Scientist: The target is a TOBE domain-containing protein from Hydrogenimonas sp., possibly just one domain of it.

Target sequence: MNRIPATLTRIETFEGVSQLFFDADGTSLTMVGLELPKGAKVGATVTLGIKATHIIPARDIPEEMAISNALPVHIETIEKGHILSVVILRFDEIPLEAIVPADIFESLGLQENEKGYALFQASELSILEILP

Starting binder sequence: SEEEEFMRLVQTAIRIMGIITGFEKEIRKLVNKLVKELKEQGKTYEEILNTLDKIIIILIILDNQ

This is the structural model for those sequences.
Amino acid sequence: MNRIPATLTRIETFEGVSQLFFDADGTSLTMVGLELPKGAKVGATVTLGIKATHIIPARDIPEEMAISNALPVHIETIEKGHILSVVILRFDEIPLEAIVPADIFESLGLQENEKGYALFQASELSILEILP
Amino acid sequence: SEEEEFMRLVQTAIRIMGIITGFEKEIRKLVNKLVKELKEQGKTYEEILNTLDKIIIILIILDNQ
């Protein structure tokens, strides 16, 4: 599980469904959920979670795709496996692990130290911890 | 060499399983033992890698439940 420190900046609730918005080092992130976690208020410091298998590394942000979240990253390492690769991305000082199909990632032509994005859906982002 | 590439791919499989499960140290011990046993049974490198691929996919499926 990747861990991203963030600040809760906006909460929208309608009939038991909530959308939460966060600032992670200048990047806006969003999450959707059913119940508002205890202690969730605007200004709260949180740790967000995203699974390695749910991160989609990309060269660019797609123009016509409903992508909820995009973190600007550098490609730090590419460890090619038999069918899956481990790609270490760096968002500012935070390392992120992505597990992706090796051939598909290779087809992007992204090299170590190049810039890219970590894409993921709002439904795949979770709050792991709310700090007092 | 073919053996060096095989061992590199096994290490990556262990790392992937460790990332998914959070138990890389325990996974490494189990996978190293499994690979040794499969080699002793006469399995090819490709057959062993296919076995590790299946284990990884099962772990991903379980992790998503």

How does this 65-residue minibinder sit?

Colleague: Its first helix lies across the target's strand residues Glu79, Leu84, Val86, Glu97 and Ile99. Its third runs from the target's His82 and Ile83 loop to Lys51, Thr53 and His54. All structures and binding outcomes here are predictions, with no measured affinities behind them. Each mutant is compared with the template, the best design so far.

Scientist: Binder Ile60 packs against target Thr53. Does I60T strengthen or weaken the complex?

Colleague: It weakens it, by prediction. Threonine hardly reaches Thr53, so the longer hydrophobic side chain probably fills that space better.

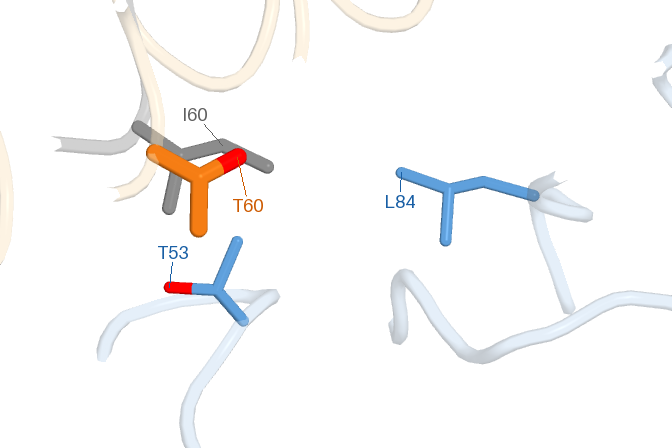
I60T near target Thr53 and Leu84, with the old side chain gray, the new one orange and target residues blue. These views use one predicted model apiece and draw its polar contacts as dashes; the description keeps to bonds found in a majority of the models.

Scientist: Binder Ile20 rests on target Ile99. Does I20R leave affinity intact?

Colleague: No, predicted affinity drops sharply. The mutant has no reliable placement, so its contacts are uncertain. A long, charged side chain presumably suits this hydrophobic spot poorly.

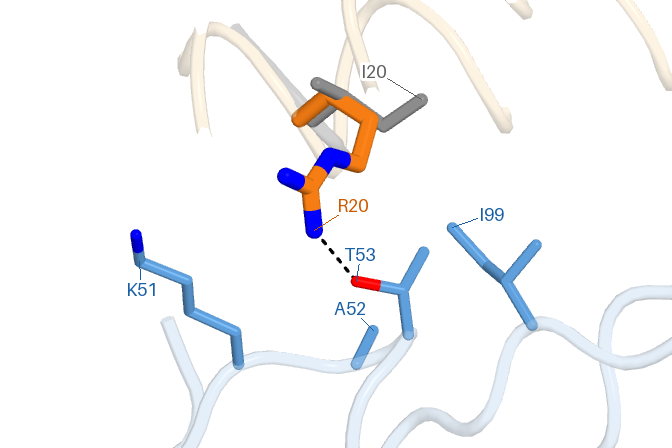
I20R with target Lys51, Ala52, Thr53 and Ile99.

Scientist: Binder Asn50 only grazes target His82. Up, down or flat after N50L?

Colleague: Flat, as modelled. Leucine does pack against His82, but the added contact apparently contributes little.

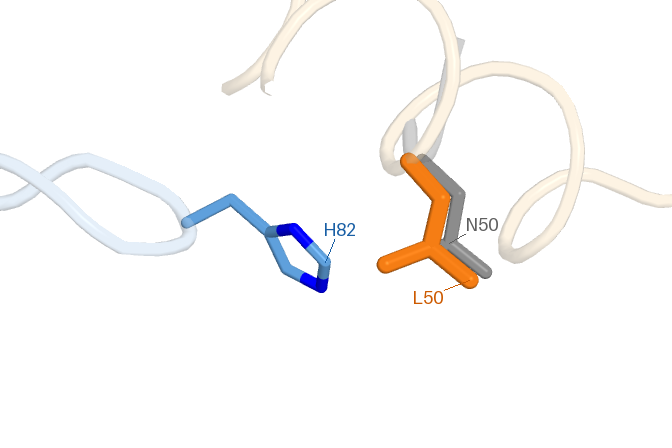
N50L beside target His82.

Scientist: Binder Asp53 hydrogen-bonds to target His82 and packs against it and Ile83. Is D53N worth synthesizing for tighter binding?

Colleague: Probably not; predicted binding looks unchanged. Asparagine gives up packing on His82 but keeps the hydrogen bond and the Ile83 contact, suggesting the charge is dispensable.

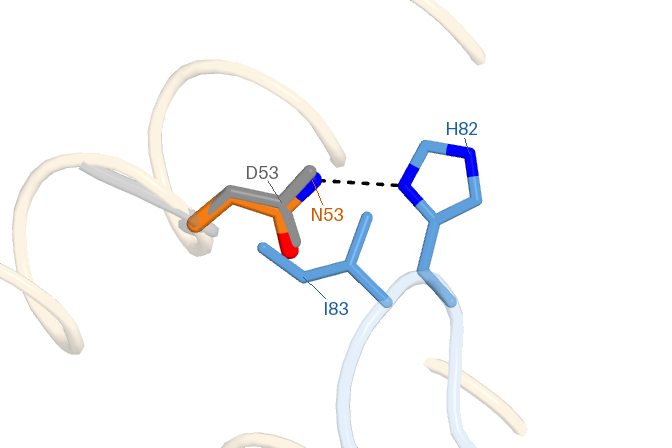
D53N with target His82 and Ile83.

Scientist: Binder Thr12 hydrogen-bonds to target Glu79 and packs against it and Gly81. Does T12V strengthen or weaken the complex?

Colleague: It is predicted to strengthen it, so Val12 enters the template. Valine keeps Gly81 and loses the Glu79 contacts. It has threonine's shape with a methyl replacing the hydroxyl, which may be cheaper to bury.

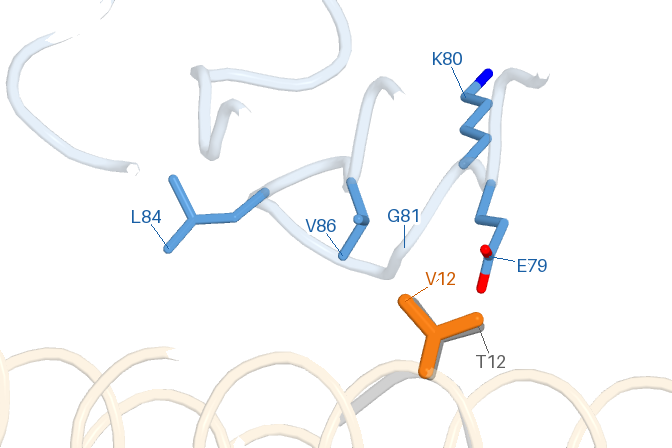
T12V among target Glu79, Lys80, Gly81, Leu84 and Val86.

Scientist: Lys33, in the binder's second helix, has no lasting target contact. Does K33A leave affinity intact?

Colleague: Yes, computed affinity is intact, and the template stays. Alanine makes no stable contact either, which may explain the indifference.

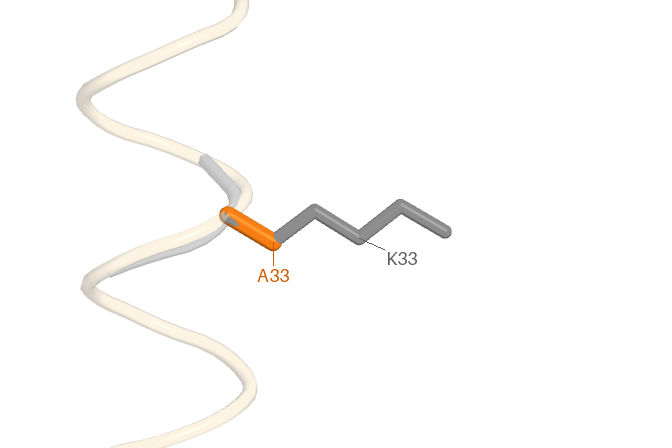
K33A, with no target residue close enough to draw.

Scientist: Ile58, in the binder's third helix, also lacks a stable target contact. Up, down or flat after I58T?

Colleague: Up, in the prediction, and Thr58 joins Val12 in the template. Threonine doesn't engage the target either, so the contacts don't explain the gain.

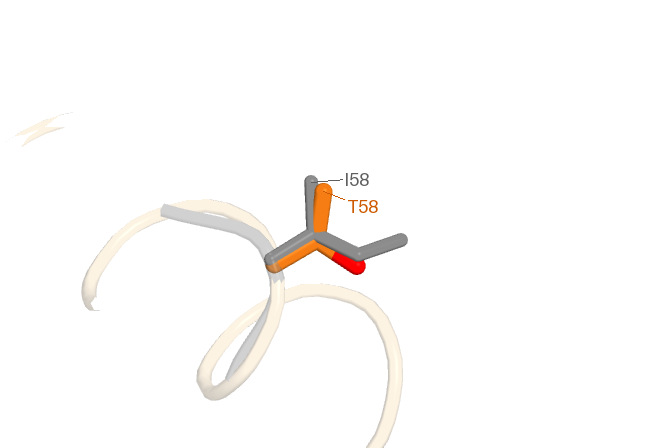
I58T, with no target residue within drawing range.

Scientist: Binder Ile19 packs against target Val86, Glu97 and Ile99. Is I19H worth making for tighter binding?

Colleague: No, it is expected to bind far worse. Histidine hydrogen-bonds to Glu97 and still touches Ile99, but loses Val86. Binder Ile20 also leaves target Ile99, and binder Val12 loses a contact the template makes with target Lys80. A polar ring probably disrupts the hydrophobic fit.

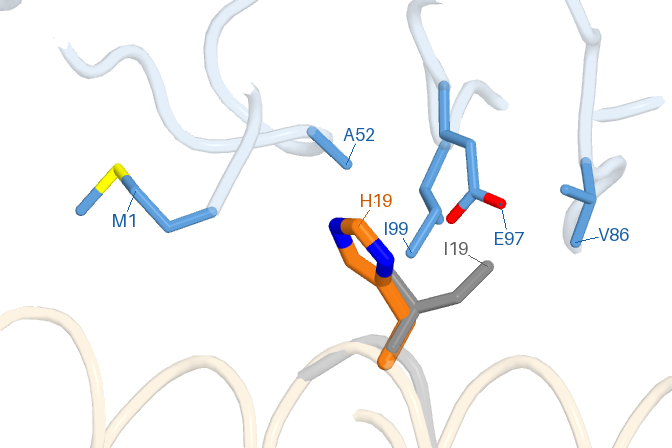
I19H with target Val86, Glu97 and Ile99.

Scientist: Binder Lys33 still has no steady partner on the target. On this template, does K33A strengthen or weaken the complex?

Colleague: Neither, by prediction. Alanine again forms no lasting contact, and the lysine stays.

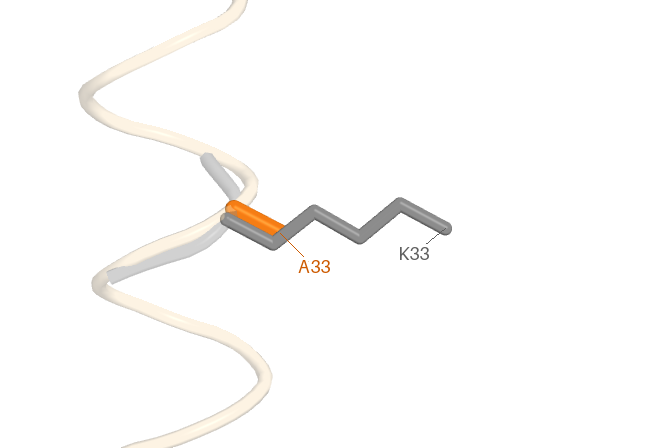
K33A on the updated template, with no target residue near enough to show.

Scientist: Binder Leu9 lies against target Gly81. Does L9I preserve affinity?

Colleague: Yes, modelled affinity holds, without a gain. Isoleucine keeps Gly81 and adds His82, so either hydrophobic shape seems to fit this loop.

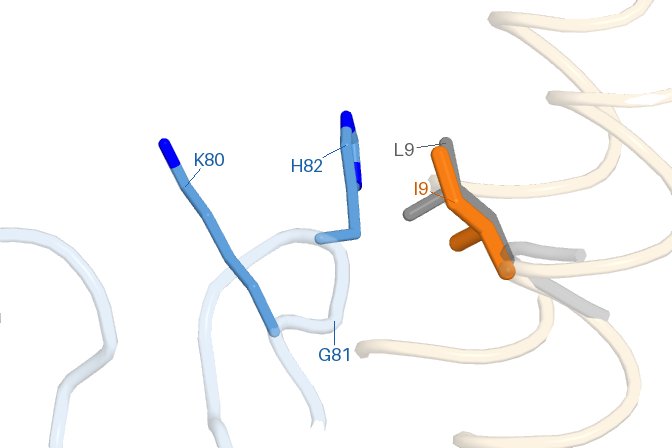
L9I beside target Lys80, Gly81 and His82.

Scientist: Back to binder Asp53, with its hydrogen bond to target His82 and packing on His82 and Ile83. Up, down or flat after D53W?

Colleague: Far down, as computed. Tryptophan packs against Gly81, His82 and Ile83, but the hydrogen bond goes. Binder Glu46 also loses its bond to target His82, and binder Ile57 its packing on target Ile83. The bulky ring probably unsettles the fit around the loop.

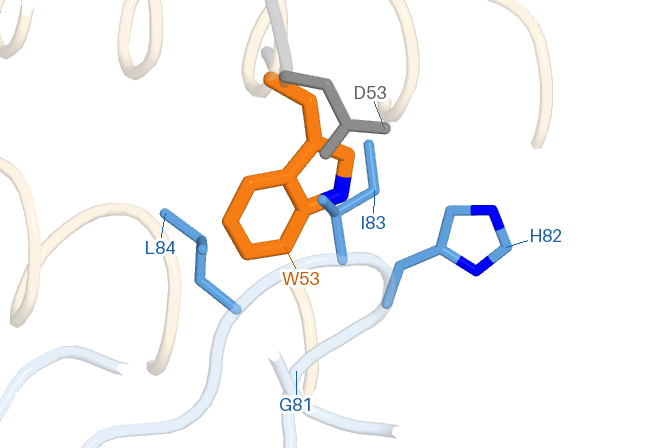
D53W with target Gly81, His82, Ile83 and Leu84.

Scientist: D53F replaces that same aspartate at target His82 and Ile83. Is it worth synthesizing?

Colleague: No, it is predicted to bind worse, though the drop is smaller than tryptophan's. Phenylalanine packs against target Ile83 and Leu84 and leaves His82. Binder Asn50 gains a hydrogen bond to His82, but binder Glu46, Ile57 and Val12 lose target His82, Ile83 and Lys80, respectively. Since asparagine is tolerated, position 53 seems to need a small hydrogen-bonding group.

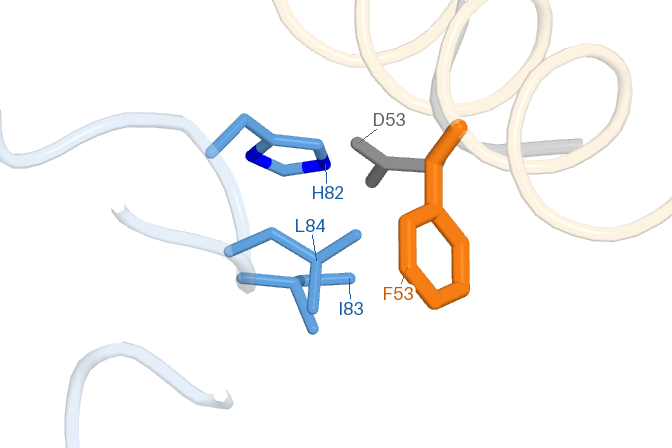
D53F with target His82, Ile83 and Leu84.

Scientist: Binder Asn50 still just brushes target His82. Does N50L strengthen or weaken the complex on this template?

Colleague: It does neither in the model. Leucine again packs against His82, to no apparent benefit.

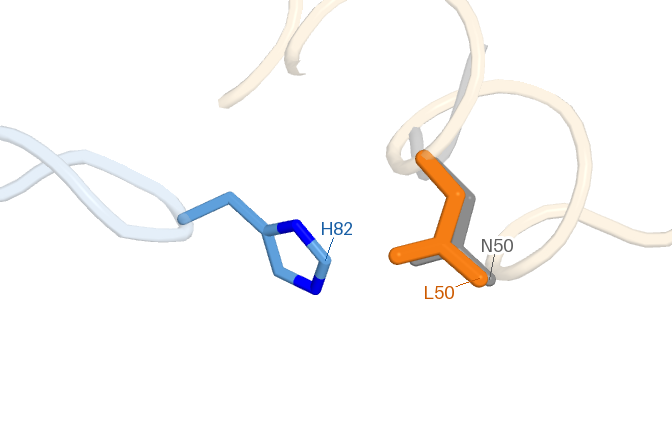
N50L on the updated template, beside target His82.

Scientist: Binder Asn64 hydrogen-bonds to target His54. Does affinity survive N64K?

Colleague: No, predicted affinity drops. Lysine finds no stable contact. Losing the hydrogen bond is the likely cost, and a positive charge near target Lys51 may add to it.

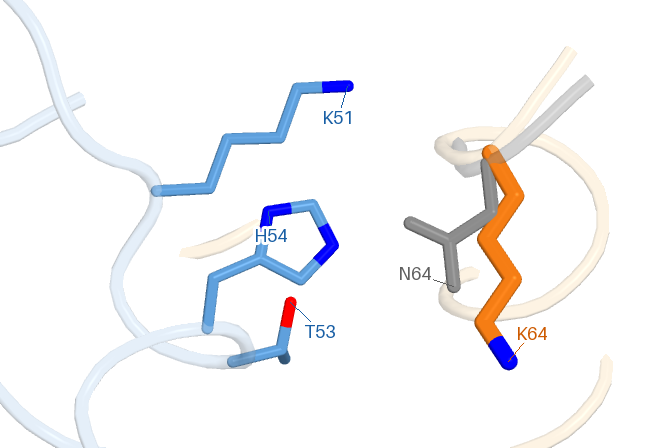
N64K near target Lys51, Thr53 and His54.

Scientist: Return to binder Ile19, against target Val86, Glu97 and Ile99. Up, down or flat after I19N?

Colleague: Down, by prediction, though less than with histidine. Asparagine likewise hydrogen-bonds to Glu97 and touches Ile99 while losing Val86, and binder Ile20 again leaves Ile99. For both polar replacements, the new bond apparently cannot repay the lost packing.

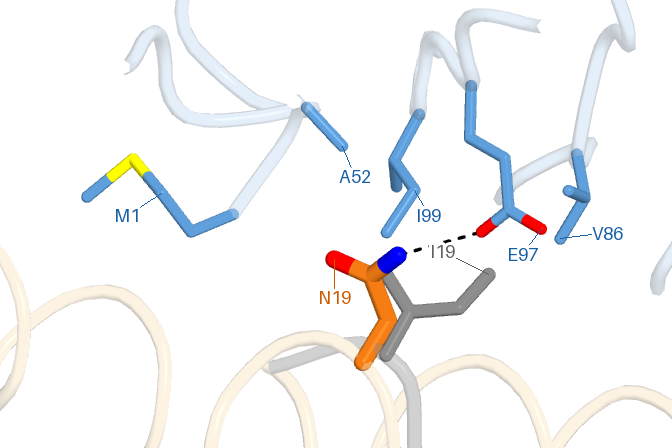
I19N with target Val86, Glu97 and Ile99.

Scientist: Binder Glu46 hydrogen-bonds to target His82. Is E46G worth making for tighter binding?

Colleague: Probably not; computed binding is about the same. Glycine has no lasting contact, so this bond seems expendable. Its loss alone is therefore unlikely to explain the aromatic mutants at position 53.

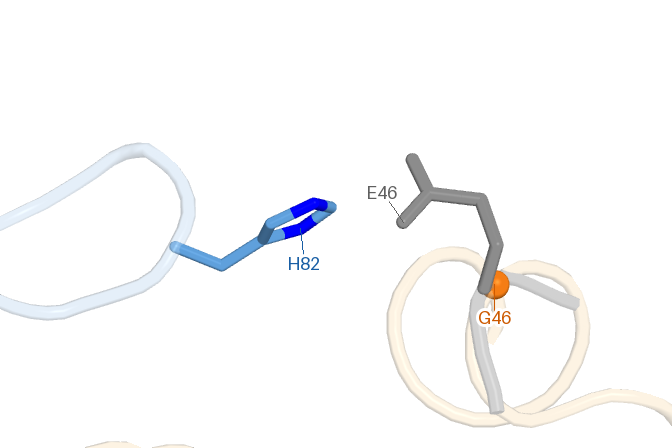
E46G near target His82.

Scientist: Binder Asp63 meets target Lys51 through a salt bridge, packing and a backbone hydrogen bond. Does D63A strengthen or weaken the complex?

Colleague: It weakens the modelled complex. Only the backbone bond remains, which suggests the acidic side chain's pairing with the lysine matters.

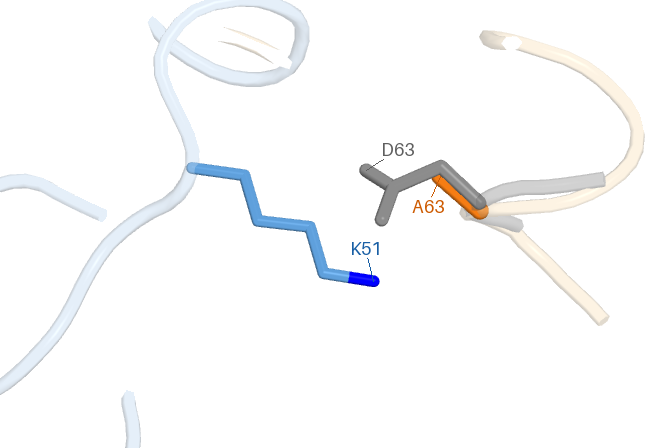
D63A beside target Lys51.

Scientist: Leu30, in the binder's second helix, has no stable target contact. Does L30E leave affinity intact?

Colleague: Predicted affinity actually increases, and Glu30 enters the template. Glutamate makes no steady contact either, and binder Ile57 stops packing on target Ile83. The contacts offer no explanation for the gain.

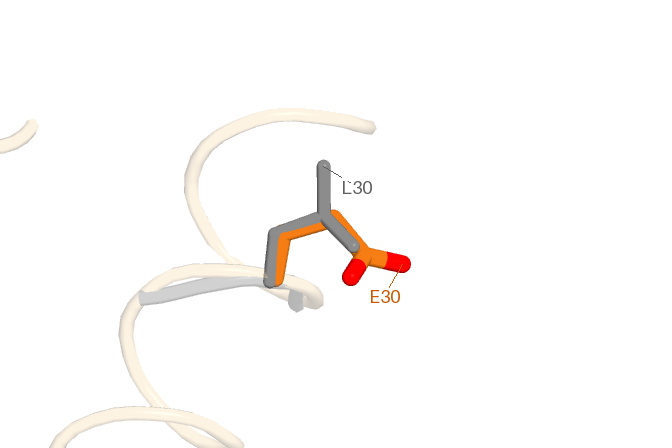
L30E, with no target residue close enough to appear.

Scientist: Which design comes out best overall?

Colleague: The one carrying T12V/L30E/I58T. It is predicted to bind far better than the start, with a confidently modelled interface.

Final binder sequence: SEEEEFMRLVQVAIRIMGIITGFEKEIRKEVNKLVKELKEQGKTYEEILNTLDKIIITLIILDNQ

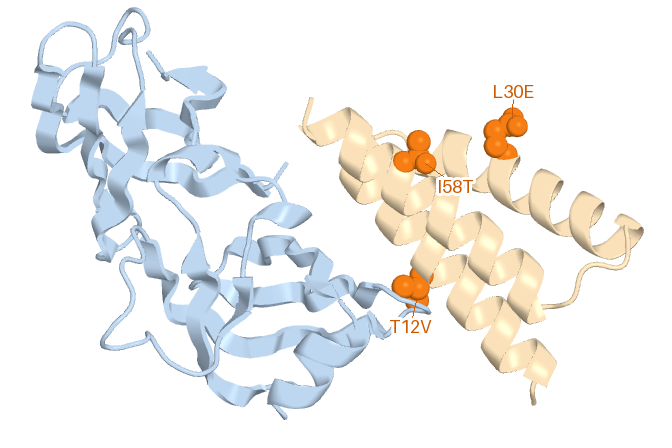
The final complex, with the target pale blue, the binder pale orange and the side chains changed from the start as orange spheres.

Scientist: So what does this target want from a binder?

Colleague: The predictions favor hydrophobic packing from the first helix: Ile19 and Ile20 against the target's Val86 and Ile99 patch, valine over threonine at 12, and leucine or isoleucine at 9 against target Gly81. Binder Ile16 shares the patch, Arg15 pairs with target Glu79 and Glu97, and Arg8 bonds to the backbone of target Lys80, though these three are untested.

On the third helix, they favor aspartate or asparagine at 53 for target His82, Ile60 for target Thr53, Asp63 for target Lys51 and Asn64 for target His54. Binder positions 33, 46 and 50 tolerate the changes tried, while Glu30 and Thr58 help without direct contact. The changes they disfavor are polar or charged residues at 19 and 20, aromatic bulk at 53, a smaller polar residue at 60, and losing the side-chain pairings at 63 and 64.